# Side-chain edits to a minibinder for a head-tail adaptor protein

The binder covers a patch of β-strands and an adjoining loop on the head-tail adaptor protein of Streptomyces albidoflavus. This surface mixes aromatic and aliphatic side chains with polar and basic ones. The 68-residue minibinder meets it with its third and fourth helices and nearby loops.

Target sequence: MLADRVAILRAPFVTDRYGNETTVRDWDAAVSRPVRGVSVQPAVQSEGDGERQVLTTGWRLICRGRLDIEPGDRVIHNSDTYEVKGKAARWSLHGRPHNTVAALERVDG

Starting binder sequence: SEEENKTRLVAALREIKDRGSPEWRDEMREALRRAGFPGLSDRELDEFRDLIALVPLEEFWQMLKEAQ

Predicted structure:
């Protein structure tokens, strides 16, 4: 069920007055790209002992094929904003891209 | 049937994950072959293992179906 639509935002880093890149992203200058055919869903997370109590503290994006998505990108889905955490997992089948999965964390969350 | 194939694959993948055998690639390759996905390389099996660590196994069957 890859029926969601999202916007993927990528922001450049702010440059200080000496021309040096900082570690702060300039979201006013972000480039937005619409993407269809994805699924944004809660990710199940086990607490310490990993027993029956499941706490959903993260999210994931799943799509077919290869998606240009990188750590620090933001994903907008149904007015919610998420940040891409870590490197996306990608699977190839017979030498062709088949799926991309990215871990997400809700911004403000 | 398709439902039987799904159940078999999900059960096999769960068992392989739980066992953690050093022979997991051969086990996974065979499970995927029986489910209709033969001929995966070791690299593709490594990628698959990483992917199913992030995705519930039952949802993965849906992704395989939609790739057709």
């Amino acid at each position: 069920m890859l029926a969601d639509r999202v916007a993927i935002l990528r922001a450049p880093f702010v440059t200080d007055r000496y021309g040096n890149e900082t570690t702060v992203r300039d979201w006013d200058a972000a480039v937005s790209r619409p993407v269809r055919g994805v699924s944004v869903q809660p990710a199940v997370q086990s607490e310490g002992d990993g027993e029956r109590q499941v706490l959903t503290t993260g999210w994931r994006l799943i799509c077919r094929g290869r998606l240009d998505i990188e750590p620090g990108d933001r994903v907008i889905h149904n007015s919610d904003t998420y940040e891409v955490k870590g490197k996306a997992a990608r699977w190839s089948l017979h030498g062709r891209p088949h799926n991309t999965v990215a871990a997400l964390e809700r911004v403000d969350g | 049937s398709e439902e039987e194939n799904k159940t078999r694959l999900v059960a096999a993948l769960r068992e392989i994950k739980d066992r953690g055998s050093p022979e997991w690639r051969d086990e996974m390759r065979e499970a995927l072959r029986r489910a209709g996905f033969p001929g995966l390389s070791d690299r593709e099996l490594d990628e698959f293992r990483d992917l199913i660590a992030l995705v519930p196994l039952e949802e993965f069957w849906q992704m395989l179906k939609e790739a057709q």

All structures here are predicted, and every binding outcome is computed from them rather than measured. Each candidate is made from, and compared with, the baseline, which is the best design so far.

## 1. Position 54

The first candidate has glutamine in place of Leu54, a binder residue in helix 3 that rests against target Val101 and hydrogen-bonds through its backbone to target Arg60. Predicted binding is essentially unchanged, so leucine stays. Gln54 loses these contacts and only grazes target Ala89, suggesting that they are dispensable in this design.

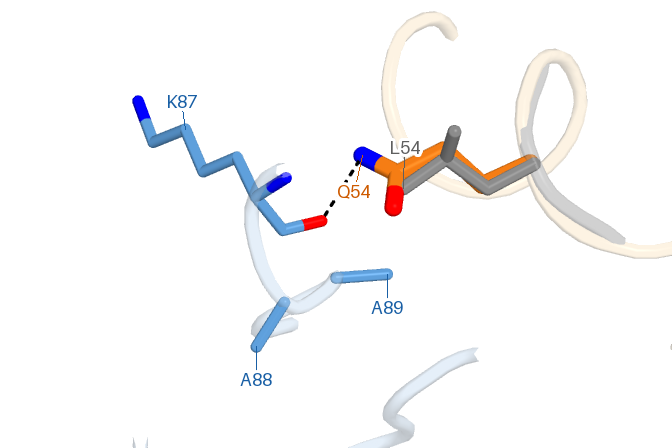
Glutamine (orange) in place of Leu54 (gray) near target Lys87, Ala88 and Ala89 (blue), with the old binder overlaid on the new pose. These views use one predicted model apiece and draw its polar contacts as dashes; the discussion ignores those that don't recur across predictions.

## 2. Positions 39 and 59

Aspartate in place of Gly39 comes with proline in place of Glu59. The loop glycine brushes target His94, while the helix 4 glutamate hydrogen-bonds to target Gln41. The predicted effect is negative, and the binder cannot be reliably placed. Either edit could strain the backbone, but their effects are not separable.

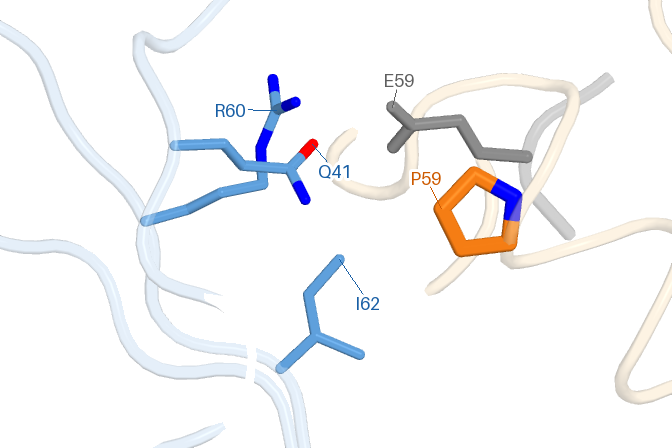
Proline in place of Glu59, with target Gln41, Arg60 and Ile62.

## 3. Positions 44 and 54

This candidate carries arginine in place of Glu44 and isoleucine in place of Leu54, the neighbor of target Arg60 and Val101. Glu44, in helix 3, lies along target Trp91 to His94 and hydrogen-bonds to the backbone of target His94 and Gly95. The pair is predicted to impair binding, and no dependable pose emerges. Arginine cannot accept hydrogen bonds as glutamate does, a plausible cause, though isoleucine may contribute.

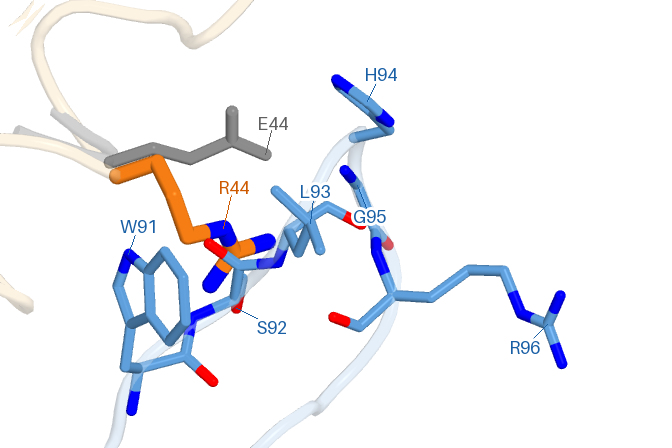
Arginine in place of Glu44, overlaid on the earlier pose beside target Trp91 to Arg96.

## 4. Position 51

The edit is lysine in place of Leu51, which extends from helix 3 onto target Ala89, Trp91 and Val101. This candidate is expected to be a much weaker binder. Its placement is uncertain, probably because burying a charge among these nonpolar side chains is costly.

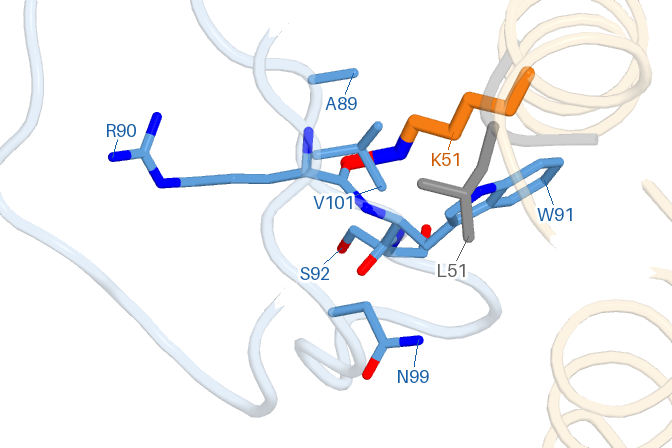
Lysine in place of Leu51, with target Ala89, Trp91 and Val101.

## 5. Positions 47 and 55

Leucine in place of Glu47 accompanies aspartate in place of Val55. From helix 3, Glu47 contacts target Trp91 and hydrogen-bonds to target Ser92; Val55, in the following loop, meets target Ile62 and Val101. The predicted effect is strongly negative, with no trustworthy pose. Lost hydrogen bonding, a charge against nonpolar surface, or both could be responsible.

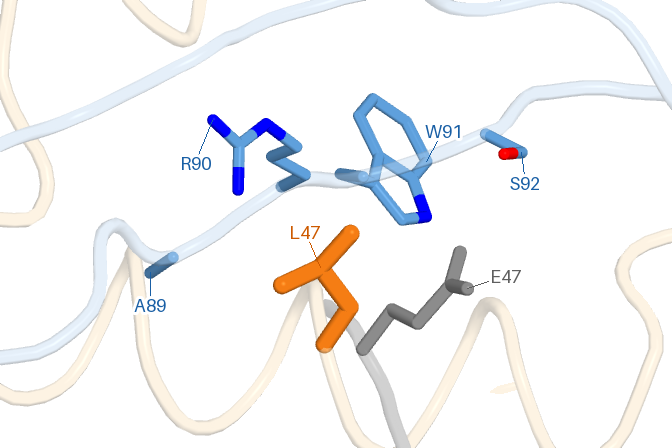
Leucine in place of Glu47, overlaid on the earlier pose beside target Ala89 to Ser92.

## 6. Position 37

Here the binder has alanine in place of Phe37, a loop residue whose ring leans on target Leu93. The edit is predicted to impair binding and leaves the pose unresolved. A methyl group is probably too small to cover the leucine as the ring does.

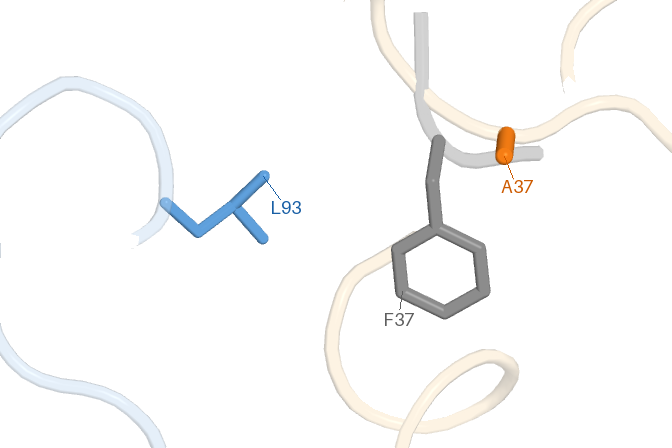
Alanine in place of Phe37, with target Leu93.

## 7. Positions 39 and 44

Serine goes in place of both Gly39, which skims target His94, and Glu44, which bonds to the backbone of target His94 and Gly95. A weaker binder is expected, and its position on the target is unclear. Serine may be too short to reproduce glutamate's bonds, although the glycine edit could also matter.

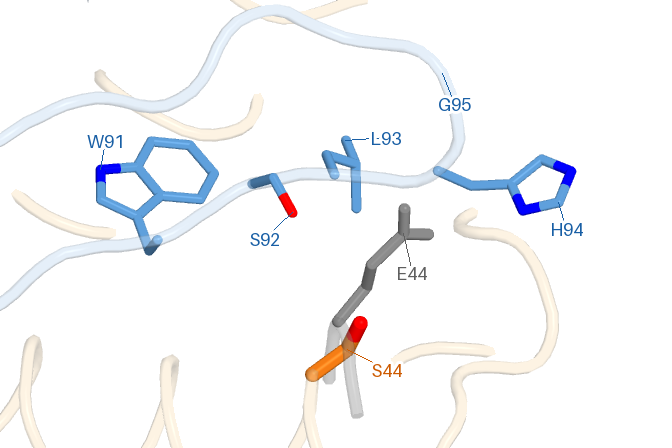
Serine in place of Glu44, with target Trp91 to Gly95.

## 8. Position 48

The edit is tyrosine in place of Phe48, whose ring projects from helix 3 against target Trp91. It is predicted to improve binding greatly, and this candidate becomes the baseline. Tyr48 keeps the tryptophan contact, reaches target Ser92 and hydrogen-bonds to its backbone. The added hydroxyl likely supplies a polar anchor while preserving aromatic packing.

The pose also shifts. Binder Glu47 gains contact with target Arg90 and binder Met63 with target Trp91, while binder Arg43 approaches the like-charged target Arg66. Binder Leu40 loosens from target Leu93, and backbone hydrogen bonds from binder Glu44 to target Trp91 and binder Leu54 to target Arg60 disappear.

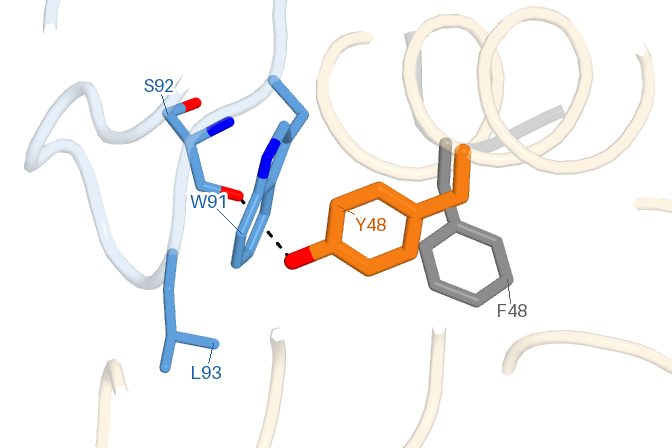
Tyrosine in place of Phe48 near target Trp91, Ser92 and Leu93, with the old binder overlaid on the new pose.

## 9. Positions 14 and 59

Glutamate in place of Arg14 is paired with methionine in place of Glu59. Arg14, in helix 1, has no persistent target contact, whereas Glu59 now forms a salt bridge with target Arg60. The predicted effect is positive, and both edits join the baseline. Glu14 also lacks a steady contact, and Met59 only brushes target Gln41, Arg60 and Ile62. However, binder Leu54 regains its backbone bond to target Arg60, and binder Met63 meets target Asn99. These indirect gains may explain the result, but neither edit can be credited alone.

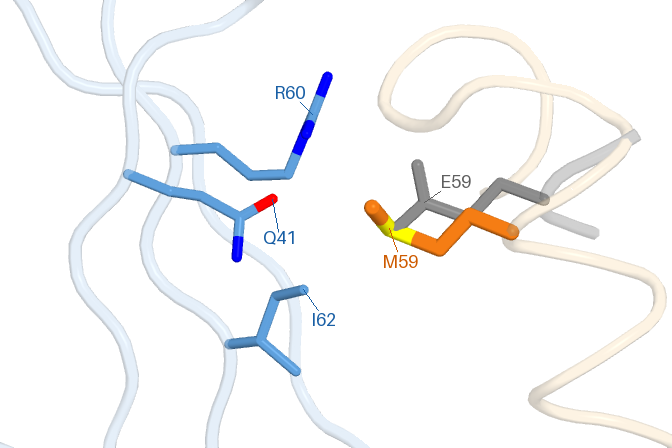
Methionine in place of Glu59, with target Gln41, Arg60 and Ile62.

## 10. Position 40

This candidate has proline in place of Leu40, a loop residue in light contact with target Leu93 and His94. It is expected to bind more weakly. Pro40 makes no lasting contact, and binder Phe37 comes away from target Leu93, suggesting that proline reshapes the loop holding that ring.

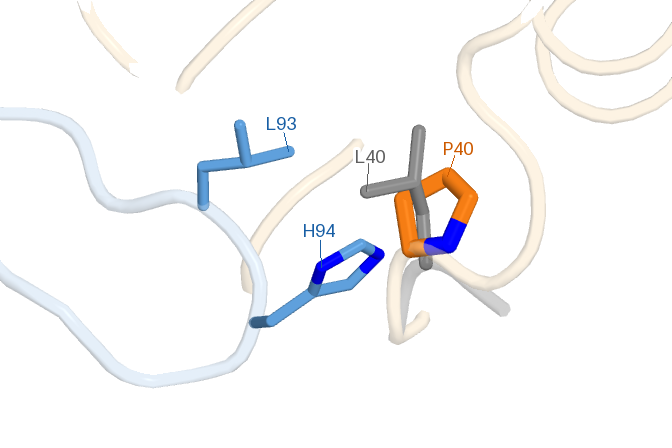
Proline in place of Leu40, with target Leu93 and His94.

## 11. Positions 50 and 51

Asparagine stands in place of both Asp50, which grazes target Ala89, and Leu51, which covers target Ala89, Trp91 and Val101. Together the edits are predicted to impair binding severely, and no reliable pose results. A polar group at position 51 is the likelier cause, given the lysine result, but Asn50 may add to the loss.

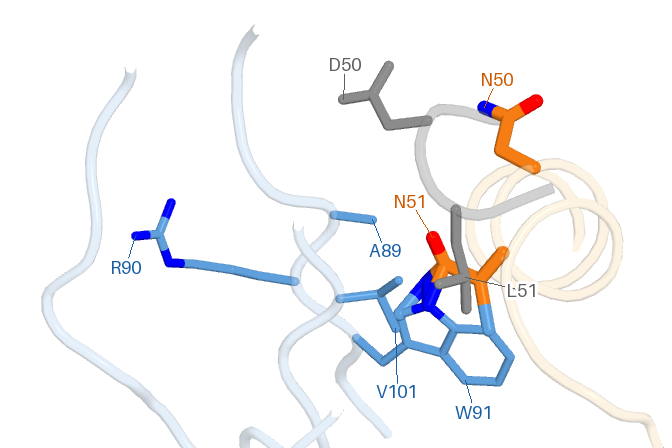
Asparagine in place of Asp50 and Leu51, with target Ala89, Arg90, Trp91 and Val101.

## 12. Position 64

The edit puts glutamate in place of Leu64, a helix 4 residue with only marginal contact to target Trp91 and Leu93. The predicted effect is large and negative, leaving the binder's placement in doubt. Such faint contacts do not explain this; the charge may disturb the binder's own packing.

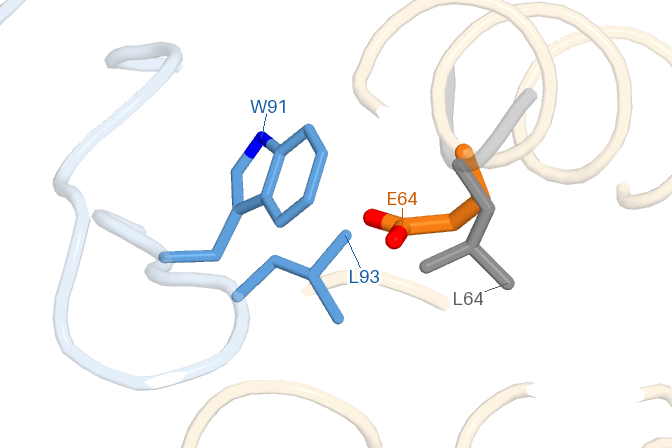
Glutamate in place of Leu64, overlaid on the earlier pose beside target Trp91 and Leu93.

## 13. Positions 51 and 55

Valine in place of Leu51 comes with aspartate in place of Val55. Both original residues touch target Val101, and Leu51 also meets target Ala89 and Trp91. A far weaker binder is expected, without a dependable pose. Valine shortens the nonpolar reach and aspartate adds a charge, so either could be at fault.

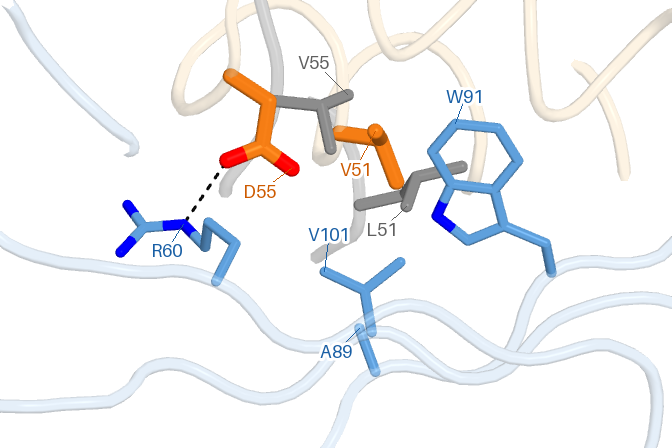
Valine in place of Leu51 and aspartate in place of Val55, with target Arg60, Ala89, Trp91 and Val101.

## 14. Position 54

The binder receives glycine in place of Leu54, which now lies against target Ala89 and Val101 and bonds through its backbone to target Arg60. The edit is predicted to impair binding sharply. Gly54 merely skims target Ala103, and binder Met63 moves from target Asn99 to Val101. Since glutamine is tolerated here, glycine's flexibility or missing side chain may be the problem, though the baselines differ.

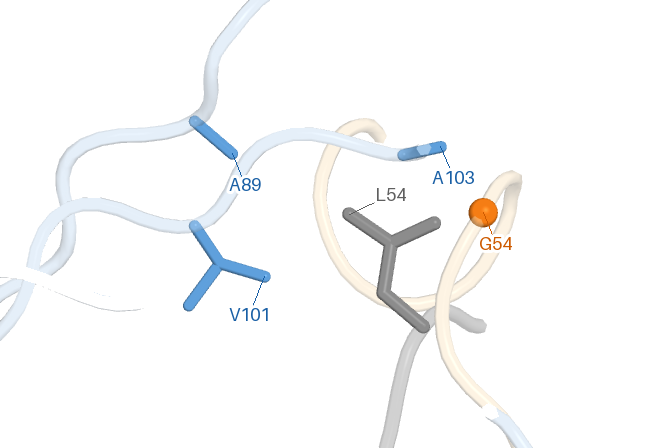
Glycine in place of Leu54, with target Ala89, Val101 and Ala103.

## 15. Position 64

This candidate has tyrosine in place of Leu64, at the fringe of target Trp91 and Leu93. The predicted effect is strongly negative, and the complex is poorly defined. Taken with the glutamate result, this suggests a snug nonpolar space that suits neither charge nor a bulky polar ring.

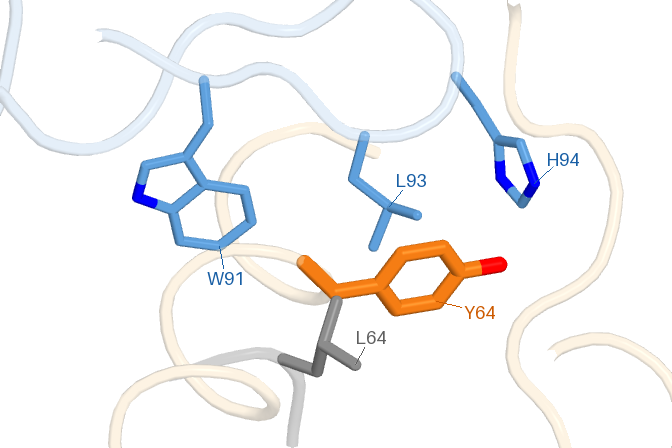
Tyrosine in place of Leu64, overlaid on the earlier pose beside target Trp91, Leu93 and His94.

## 16. Positions 10 and 63

Isoleucine in place of Val10 accompanies leucine in place of Met63. Val10, in helix 1, has no regular target contact; Met63, in helix 4, touches target Trp91 and Asn99. Predicted binding stays about level, and neither edit is kept. Ile10 remains off the interface and Leu63 retains only Trp91, so the Asn99 contact appears to matter little.

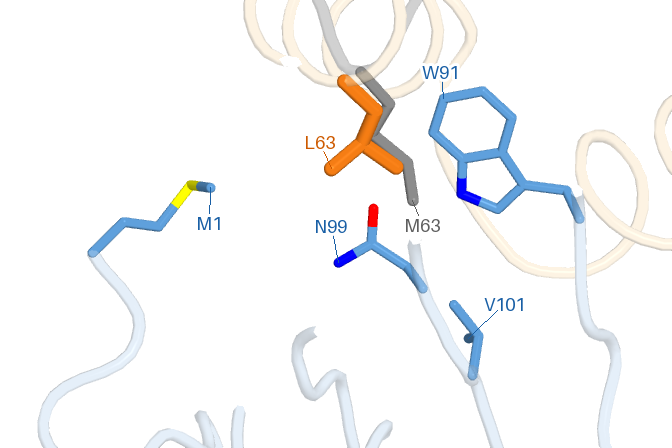
Leucine in place of Met63, with target Trp91, Asn99 and Val101.

## 17. Position 44

The edit is histidine in place of Glu44, which lies along target Ser92 to His94 and bonds to the backbone of target His94 and Gly95. Much weaker binding is expected. The pose shifts, His44 only grazes target Ser92, binder Pro38 loses its backbone bond to target His94, and binder Tyr48 no longer presses against target Ser92. Consistent with the arginine and serine candidates, glutamate's reach and carboxylate seem to secure the target loop.

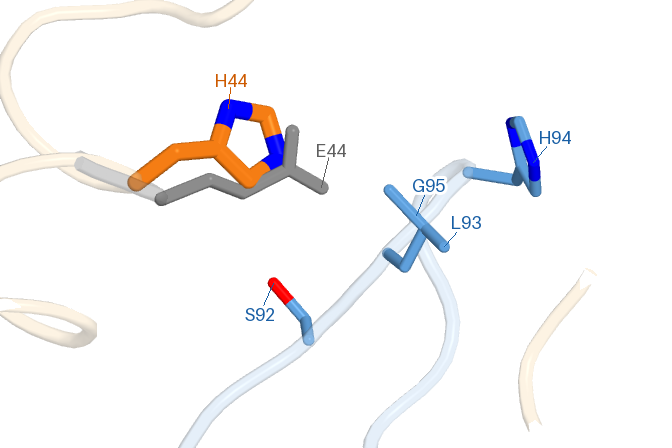
Histidine in place of Glu44, with target Ser92 to Gly95.

## 18. Position 55

This candidate carries tryptophan in place of Val55, the binder loop residue resting on target Val101. The edit is predicted to impair binding greatly, and no pose can be trusted. The indole is probably too large for this space, despite its nonpolar character.

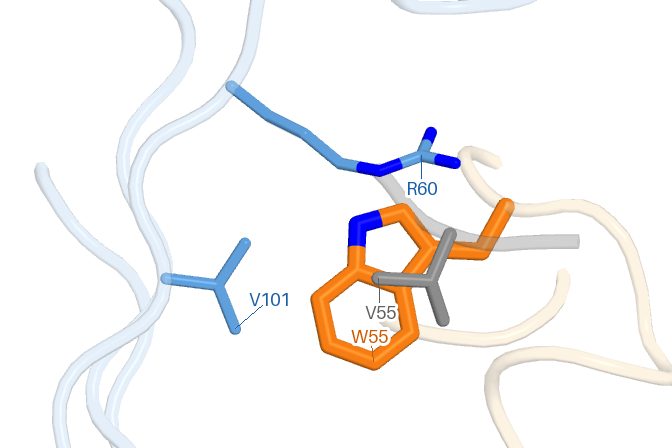
Tryptophan in place of Val55, with target Arg60 and Val101.

## The resulting design

Candidate 9 is the best overall and is expected to be a much stronger binder than the starting design. It carries glutamate in place of Arg14, tyrosine in place of Phe48 and methionine in place of Glu59.

Final binder sequence: SEEENKTRLVAALEEIKDRGSPEWRDEMREALRRAGFPGLSDRELDEYRDLIALVPLEMFWQMLKEAQ

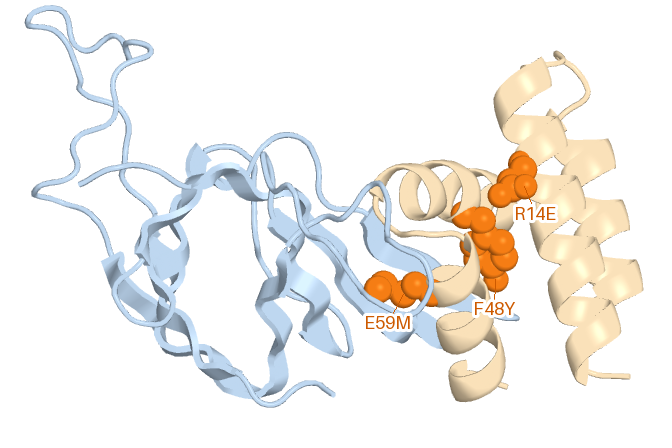
The final complex, with the target pale blue, the binder pale orange and side chains that differ from the start as orange spheres.

## What the predictions favor

The predictions favor a binder that surrounds target Trp91 and Val101 with well-fitted nonpolar groups and hydrogen-bonds to the nearby target backbone. On the binder, Tyr48 does both, while Glu44 anchors the target's His94 and Gly95 loop. Leucine suits position 51, compact valine suits position 55, and the ring of Phe37 covers target Leu93. Binder Leu64 appears important despite little direct contact. Binder Glu47 also lines the interface, though no candidate isolates its contribution.

There is some latitude at binder positions 54 and 63, where glutamine and leucine, respectively, leave predicted binding about the same. The edits to avoid are charged or polar side chains at 51, bulk and possibly charge at 55, charge or a large ring at 64, alanine at 37, proline at 40, glycine at 54, and loss of the glutamate at 44.